Interviewer: How does a helical binder cover a sheet where greasy side chains lie among polar and charged ones? That is the problem on ubiquitin-conjugating enzyme E2 2.

The target: MSTPARRRLMRDFKRMQQDAPSGVSASPLPDNVMSWNAVIIGPADTPFEDGTFRLVLQFDEQYPNKPPTVKFTSEMFHPNVYASGELCLDILQNRWSPTYDVASILTSVQSLLNDPNISSPANVEAANLYKDHRSQYVKRVKQTVETSWNEDELEEDEE

The starting binder: MTYHELAMKLVEIIKNPSDEKFDKLLEEAESLSDYRRRDMKELIRRLRRRVMRFLRRRRRRRRR

In silico complex, binder last:
């Protein structure tokens, strides 16, 4: 039986298939439309450029009246990403609108990579480097870009 | 093949890349239409350059 949330998510999926924004990609798991895998390609002219950063989005039946949870599964170094991978972004909290969809969420996350909010950091170290030691910040971020290309180590398995 | 499917294949390819895999993916990208084809092909070529350069530098570091 289809629910309003599930019908909306199928509409979001159709839009992603037909008109995905540049540099973002996402689809539901084959057997669970309420859980999605996503990829964000780091924007050009940023330290994140060409990183292949993976995320998971988790919805519930209150969507689209309630935002999904969004979590990076790739290693991230960013002022608004917790060590757990959870993302701190206002549209996923108090500025959520039911008019936002998967595509707009992902483009907002991609924009956040280039424009961090240092006022309320999820990662204080990243925020401090961004503010006061920008070259060190860039170096740390570029390390995560390289890690994103290498997350499934073929030479050595770590369980 | 859709833009999303090509993007996911690209992510898989970069984990164990080869020139042959990138060439095949570029051929598959021809199935896209209009600006999506151009956008995807540019992405594939750019990531190919970055990833292959990174792997060559990584191999040199391990030997030194």
């Amino acid at each position: 039986m289809s629910t309003p949330a599930r019908r909306r998510l199928m509409r979001d999926f159709k839009r992603m298939q037909q008109d995905a924004p540049s540099g973002v990609s996402a689809s539901p798991l084959p057997d669970n439309v309420m859980s999605w895998n996503a990829v964000i390609i780091g924007p050009a002219d940023t330290p994140f450029e060409d990183g292949t950063f993976r995320l998971v989005l988790q919805f519930d039946e209150q969507y689209p009246n309630k935002p999904p949870t969004v979590k990076f599964t790739s290693e991230m170094f960013h002022p608004n990403v917790y060590a757990s991978g959870e993302l701190c972004l206002d549209i996923l909290q108090n500025r959520w609108s039911p008019t936002y969809d998967v595509a707009s969420i992902l483009t907002s996350v991609q924009s956040l990579l280039n424009d961090p909010n240092i006022s309320s950091p999820a990662n204080v170290e990243a925020a401090n480097l961004y503010k006061d030691h920008r070259s060190q910040y860039v170096k740390r971020v570029k390390q995560t870009v390289e890690t994103s290309w290498n997350e499934d180590e073929l030479e050595e398995d770590e369980e | 093949m859709t833009y999303h499917e090509l993007a996911m294949k690209l992510v898989e390819i970069i984990k164990n890349p080869s020139d042959e895999k990138f060439d095949k993916l570029l051929e598959e990208a021809e199935s896209l239409s209009d600006y999506r084809r151009r956008d995807m092909k540019e992405l594939i070529r750019r990531l190919r350059r970055r990833v292959m350069r990174f792997l060559r530098r990584r191999r040199r570091r391990r030997r030194r």

Designer: It must bury the greasy groups without stranding the polar ones. Every structure and binding effect here is a prediction, not an experimental finding. Each design edits the best binder so far, called the parent.

Interviewer: Would leucine 43 to phenylalanine with arginine 50 to histidine lose grip?

Designer: Yes, the predicted grip loosens. In the parent, Leu43 rests on target Ile41 and Arg50 forms a salt bridge with target Asp50. The design has no reliable placement, so the cause is unclear.

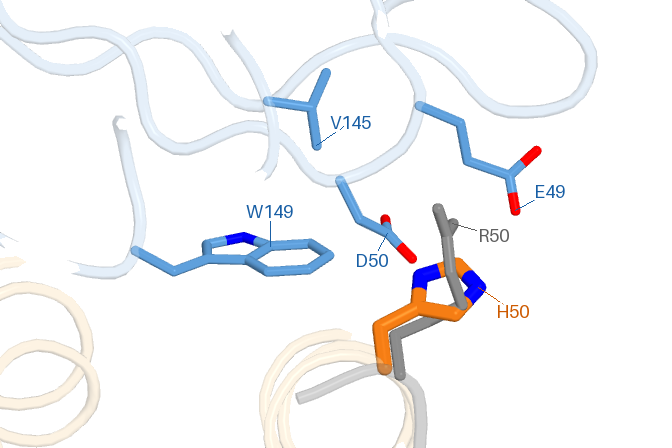
Arginine 50 (gray) to histidine (orange), with target Glu49, Asp50 and Trp149 in blue. These views use one predicted model apiece and draw its polar contacts as dashes; the text follows the consensus of the predictions, so the two can differ.

Interviewer: Asparagine 16 to serine with arginine 46 to leucine binds better. Agree or disagree?

Designer: Disagree; it is predicted to bind worse. Asn16 touches target Leu154, and Arg46 pairs with target Asp50. The new pose is uncertain, but leucine cannot supply that charge.

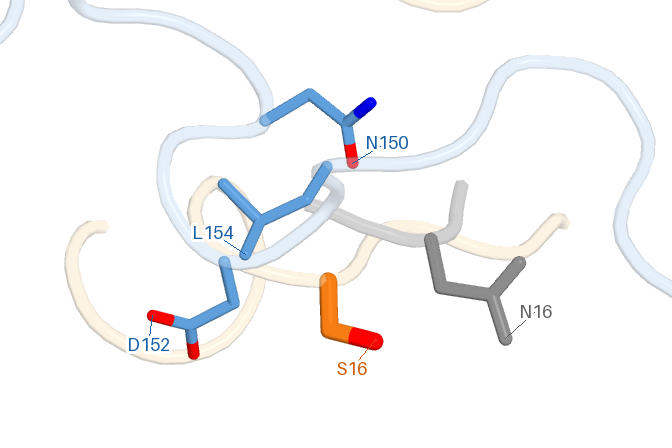
Asparagine 16 to serine, with target Asp152 and Leu154.

Interviewer: Does lysine 15 to phenylalanine with arginine 46 to alanine compromise binding?

Designer: Yes, severely, in the prediction. No dependable pose emerges. Removing Lys15's charge from beside target Arg54 might relieve repulsion, but alanine forfeits the bridge to target Asp50.

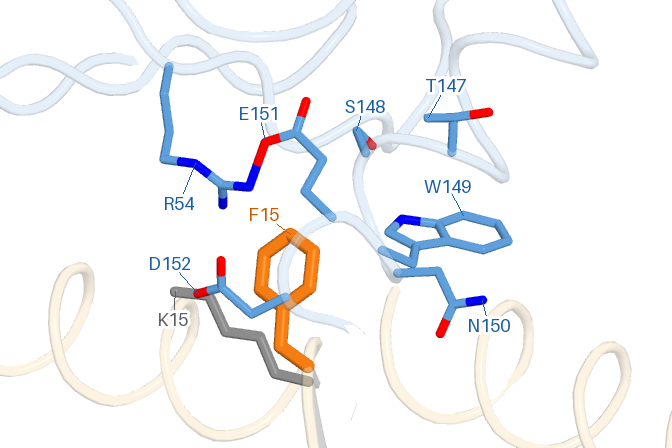
Lysine 15 to phenylalanine, overlaid on the parent's pose, with target Arg54 and Trp149.

Interviewer: Would leucine 47 to valine with phenylalanine 54 to tyrosine loosen the hold?

Designer: Yes, the modelled hold is far weaker. Leu47 lies against target Asp50, and Phe54 against target Glu146 and Trp149. Either fit may suffer, though the new arrangement is unresolved.

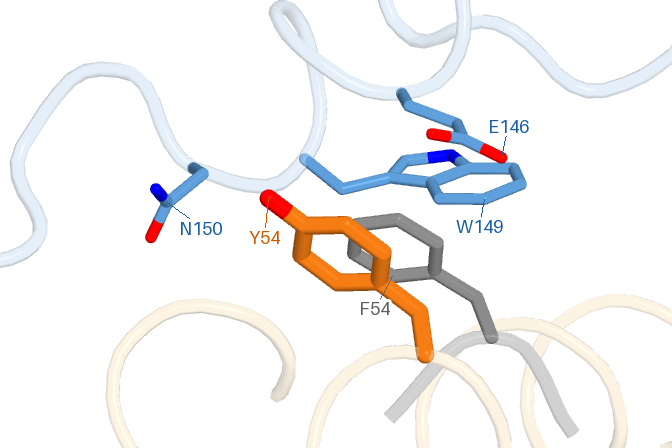
Phenylalanine 54 to tyrosine, with target Glu146 and Trp149.

Interviewer: Leucine 47 to arginine with arginine 58 to glutamine beats the parent. Agreed?

Designer: No, predicted binding is far worse. The parent's Arg58 reaches target Asn150 and Glu155. Without a trustworthy pose, I can only suspect its lost charge or disrupted packing at 47.

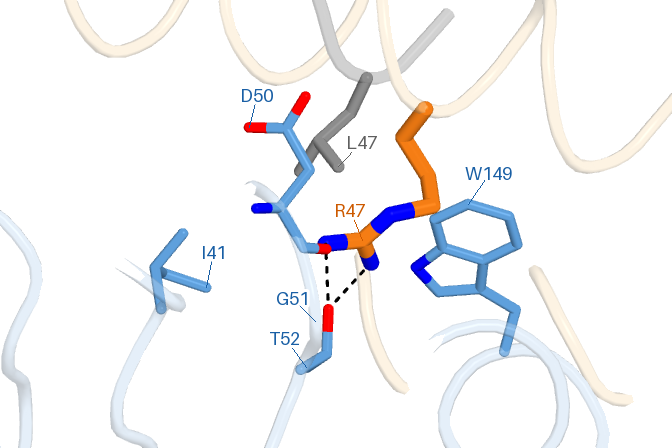
Leucine 47 to arginine, with target Asp50, Thr52 and Trp149.

Interviewer: Does aspartate 39 to arginine with arginine 50 to histidine hurt?

Designer: No, it roughly matches the parent's computed binding. The binder shifts, and position 39 trades its hydrogen bond to target Ser22 for one to the target's Ala20 backbone. His50 hydrogen-bonds to target Asp50 and still touches target Trp149. That tolerance casts suspicion on Phe43 earlier, though Arg39 could be compensating.

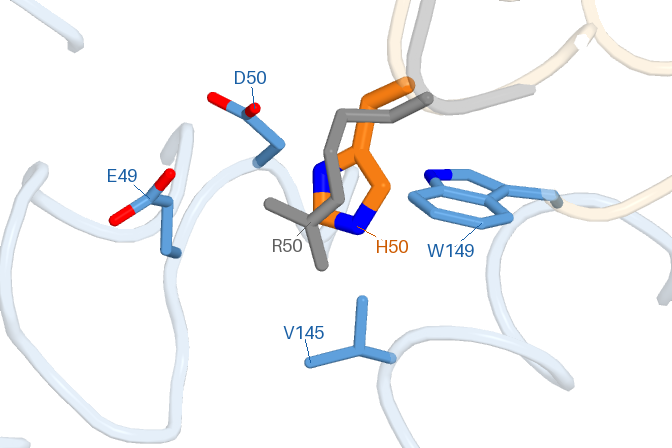
Arginine 50 to histidine, with target Asp50 and Trp149.

Interviewer: Would valine 51 to tyrosine with phenylalanine 54 to histidine lose grip?

Designer: Yes, it is expected to. Both original residues lean on target Trp149. More polar replacements may suit that ring poorly, but the pose is too uncertain to tell.

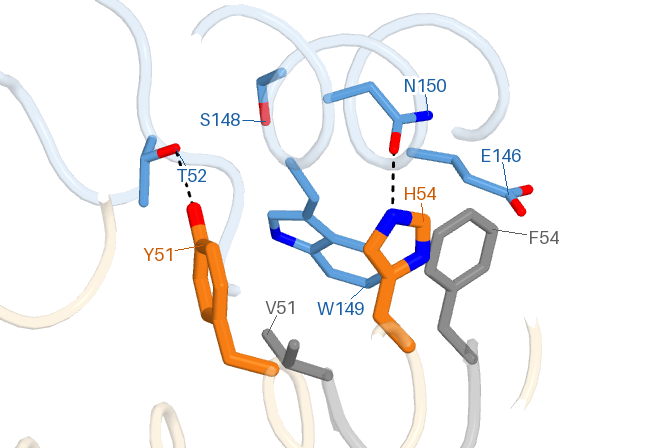
Valine 51 to tyrosine and phenylalanine 54 to histidine, with target Glu146 and Trp149.

Interviewer: Tyrosine 3 to serine with leucine 43 to proline is an improvement. Agree?

Designer: Disagree; modelled binding is worse, with no settled pose. Tyr3 only grazes target Ser22 and Gly23, while proline could distort the binder helix over target Ile41.

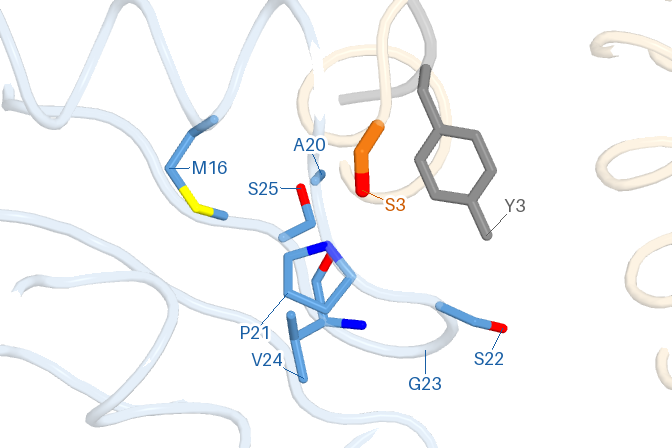
Tyrosine 3 to serine, overlaid on the parent's pose, with target Ser22 and Gly23.

Interviewer: Does alanine 7 to leucine with arginine 36 to glutamine compromise binding?

Designer: No, it is a predicted improvement, and becomes the parent. Ala7 hardly reaches target Ser25, whereas Leu7 covers target Val24, Ser25 and Ile41. Position 36 loses its hydrogen bond to the target's Gln18 backbone, and binder Tyr3 gains one to the target's Gly23 backbone. Leucine filling space plausibly explains the gain, though neither edit is isolated.

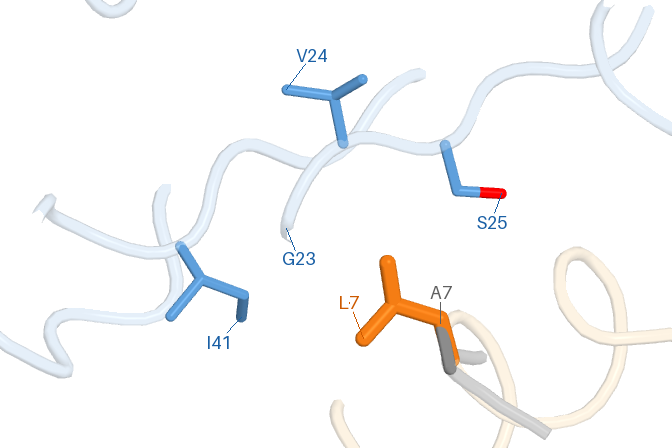
Alanine 7 to leucine, with target Val24, Ser25 and Ile41.

Interviewer: Would glutamate 12 to arginine with lysine 15 to isoleucine weaken that grip?

Designer: No, the predicted grip stays about the same. Ile15 removes a positive charge near target Arg54 but only brushes target Trp149 and Glu151. Arg12 finds no lasting partner.

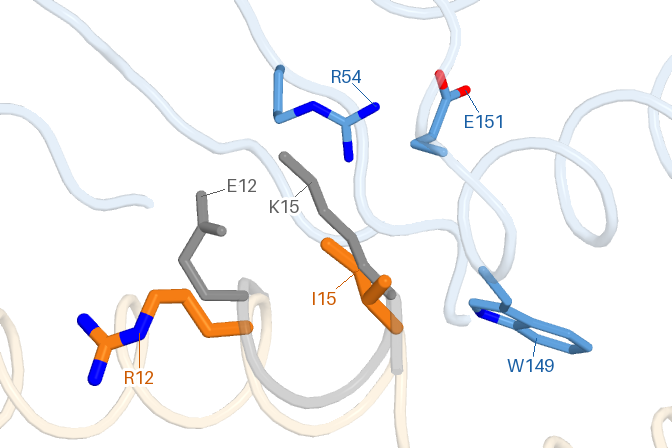
Glutamate 12 to arginine and lysine 15 to isoleucine, with target Arg54, Trp149 and Glu151.

Interviewer: Isoleucine 14 to phenylalanine with arginine 46 to methionine binds better. True?

Designer: False; computed binding is far worse. Phe14 keeps target Trp149 and adds target Thr52, but Met46 scarcely meets target Asp50, and binder Arg50 releases the target's Glu49 backbone. The lost polar contacts probably outweigh the extra packing.

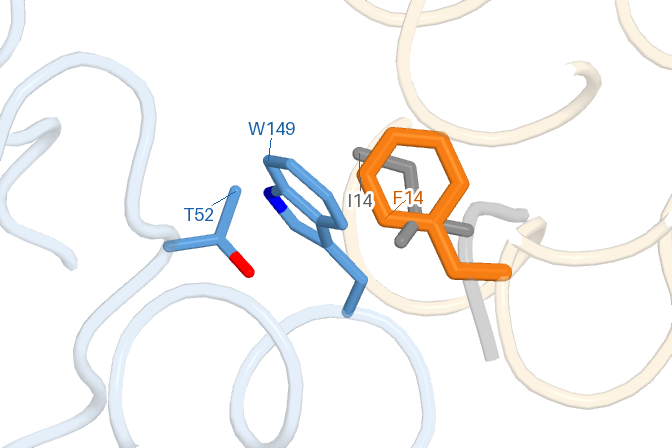
Isoleucine 14 to phenylalanine, with target Thr52 and Trp149.

Interviewer: Does tyrosine 3 to arginine with arginine 50 to lysine do harm?

Designer: No, predicted binding is about level. Arg3 bonds to the target backbone at Pro21 instead of Gly23. Lys50 bridges target Glu49 and Asp50 while still lying on target Trp149, apparently doing arginine's job.

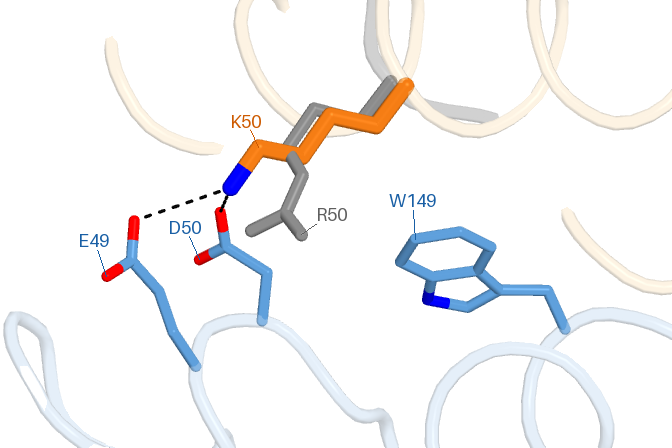
Arginine 50 to lysine, with target Glu49, Asp50 and Trp149.

Interviewer: Would leucine 47 to lysine with leucine 55 to lysine lose grip?

Designer: Yes, the modelled grip loosens sharply. Lys47 hydrogen-bonds to target Asp50 and Thr52, and Lys55 gains a salt bridge with target Glu153. But Leu47's contact with target Trp149 disappears, and new bonds may not repay the cost of burying a charge.

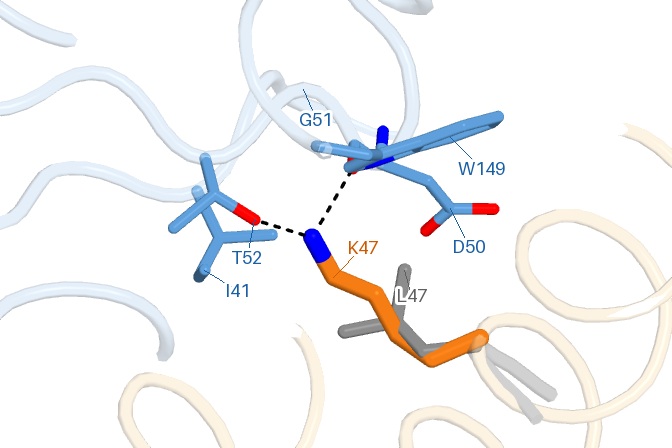
Leucine 47 to lysine, with target Asp50, Thr52 and Trp149.

Interviewer: Leucine 7 to valine with arginine 59 to asparagine is better. Agree or disagree?

Designer: Disagree; expected binding is about equal. Val7 loses target Val24 but keeps target Ser25 and Ile41, so a smaller hydrophobic group seems sufficient. Neither residue at 59 engages the target steadily.

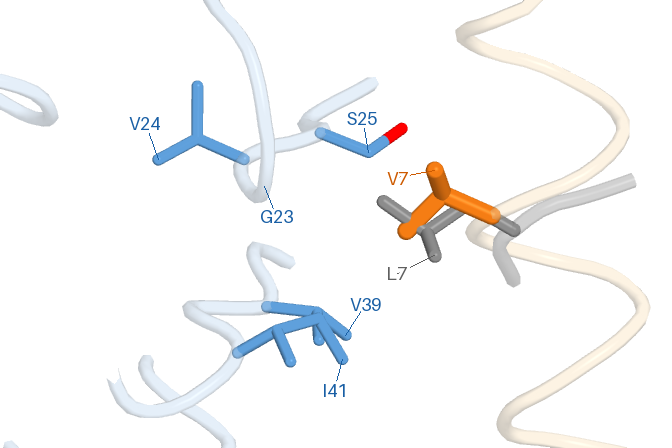
Leucine 7 to valine, with target Val24, Ser25 and Ile41.

Interviewer: Does leucine 7 to arginine with arginine 46 to isoleucine compromise binding?

Designer: Yes, the predicted loss is large. The pose is undetermined, but the edits put charge where leucine covers target Ile41 and remove the charge facing target Asp50. Both could hurt.

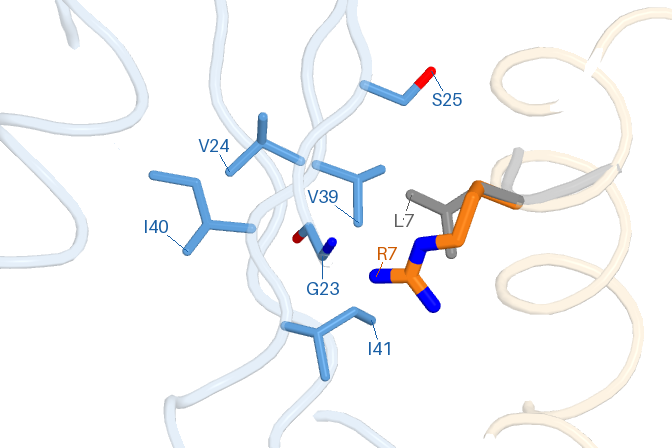
Leucine 7 to arginine, overlaid on the parent's pose, with target Val24, Val39 and Ile41.

Interviewer: Would arginine 46 to leucine with leucine 47 to valine slacken the hold?

Designer: Yes, the computed hold is much weaker, with no clear placement. The Arg46 bridge is gone, and valine may be too short to span target Asp50 and Trp149 as Leu47 does.

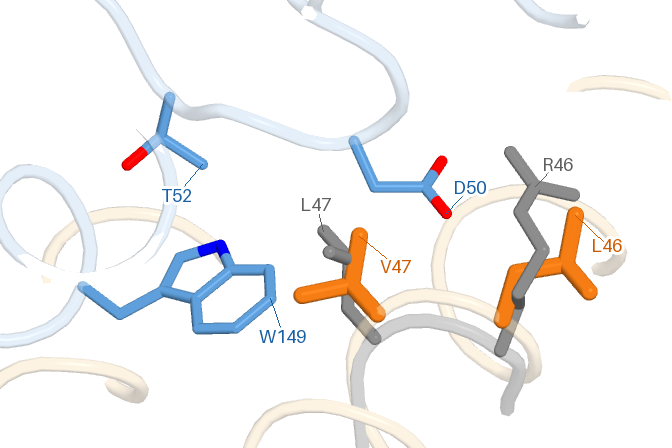
Arginine 46 to leucine and leucine 47 to valine, with target Asp50 and Trp149.

Interviewer: Valine 11 to arginine with leucine 43 to glutamine improves on the parent. Agreed?

Designer: No, it is predicted to bind far worse. Val11 sits on target Val39 and Thr52; Arg11 loses the latter and brings like charge near target Arg54. Gln43 only skims target Ile41. Repulsion and poorer packing may both contribute.

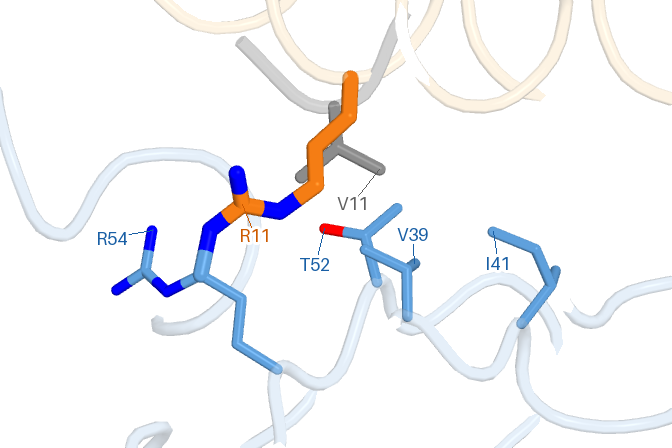
Valine 11 to arginine, with target Val39, Thr52 and Arg54.

Interviewer: Does histidine 4 to asparagine with lysine 15 to arginine compromise binding?

Designer: No, predicted binding improves greatly, and both edits are kept. Like histidine, Asn4 hydrogen-bonds to target Ser25, but it adds bonds to target Gln17 and the target's Ala26 backbone. Binder Thr2 and Glu5 now bond to that glutamine too. Arg15 remains near target Arg54 but gains a salt bridge with target Asp152. Either edit, or both, could be responsible.

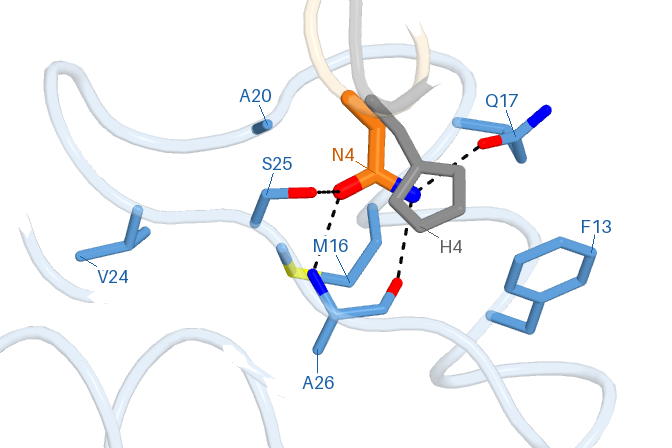
Histidine 4 to asparagine, with target Gln17, Ser25 and Ala26.

Interviewer: Which design comes out best overall?

Designer: That one, with predicted binding far better than the start. It carries Asn4, Leu7, Arg15 and Gln36: MTYNELLMKLVEIIRNPSDEKFDKLLEEAESLSDYQRRDMKELIRRLRRRVMRFLRRRRRRRRR

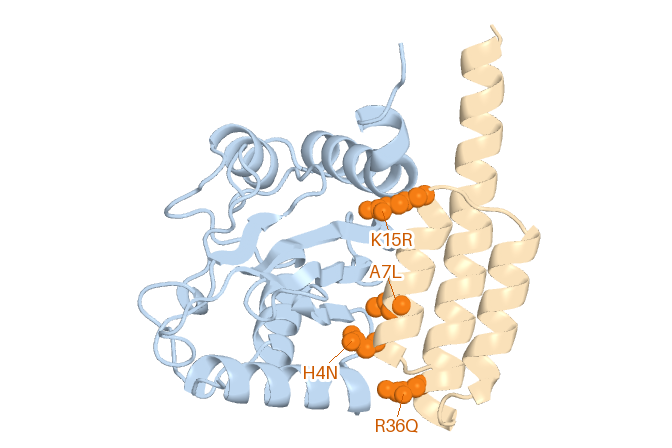
The final complex, with the target pale blue, the binder pale orange and the changed side chains as orange spheres.

Interviewer: So what does this target want?

Designer: The predictions favor a hydrophobic middle with polar partners around it, although paired edits make each assignment an inference. On the binder's first helix, that means leucine or valine at 7 against target Ile41, and valine at 11 against target Val39. Flanking them, Asn4 bonds to target Gln17 and Ser25, and Arg15 reaches target Asp152.

On the third helix, they favor leucines at 43 and 47, Val51 and Phe54 on target Trp149, and Arg46 paired with target Asp50. Position 50 can accept lysine or histidine where it still bonds to that aspartate. They disfavor charge at 7, 11 or 47, and every design that replaces Leu43, Arg46 or Leu47 fares worse, even when it gains contacts elsewhere.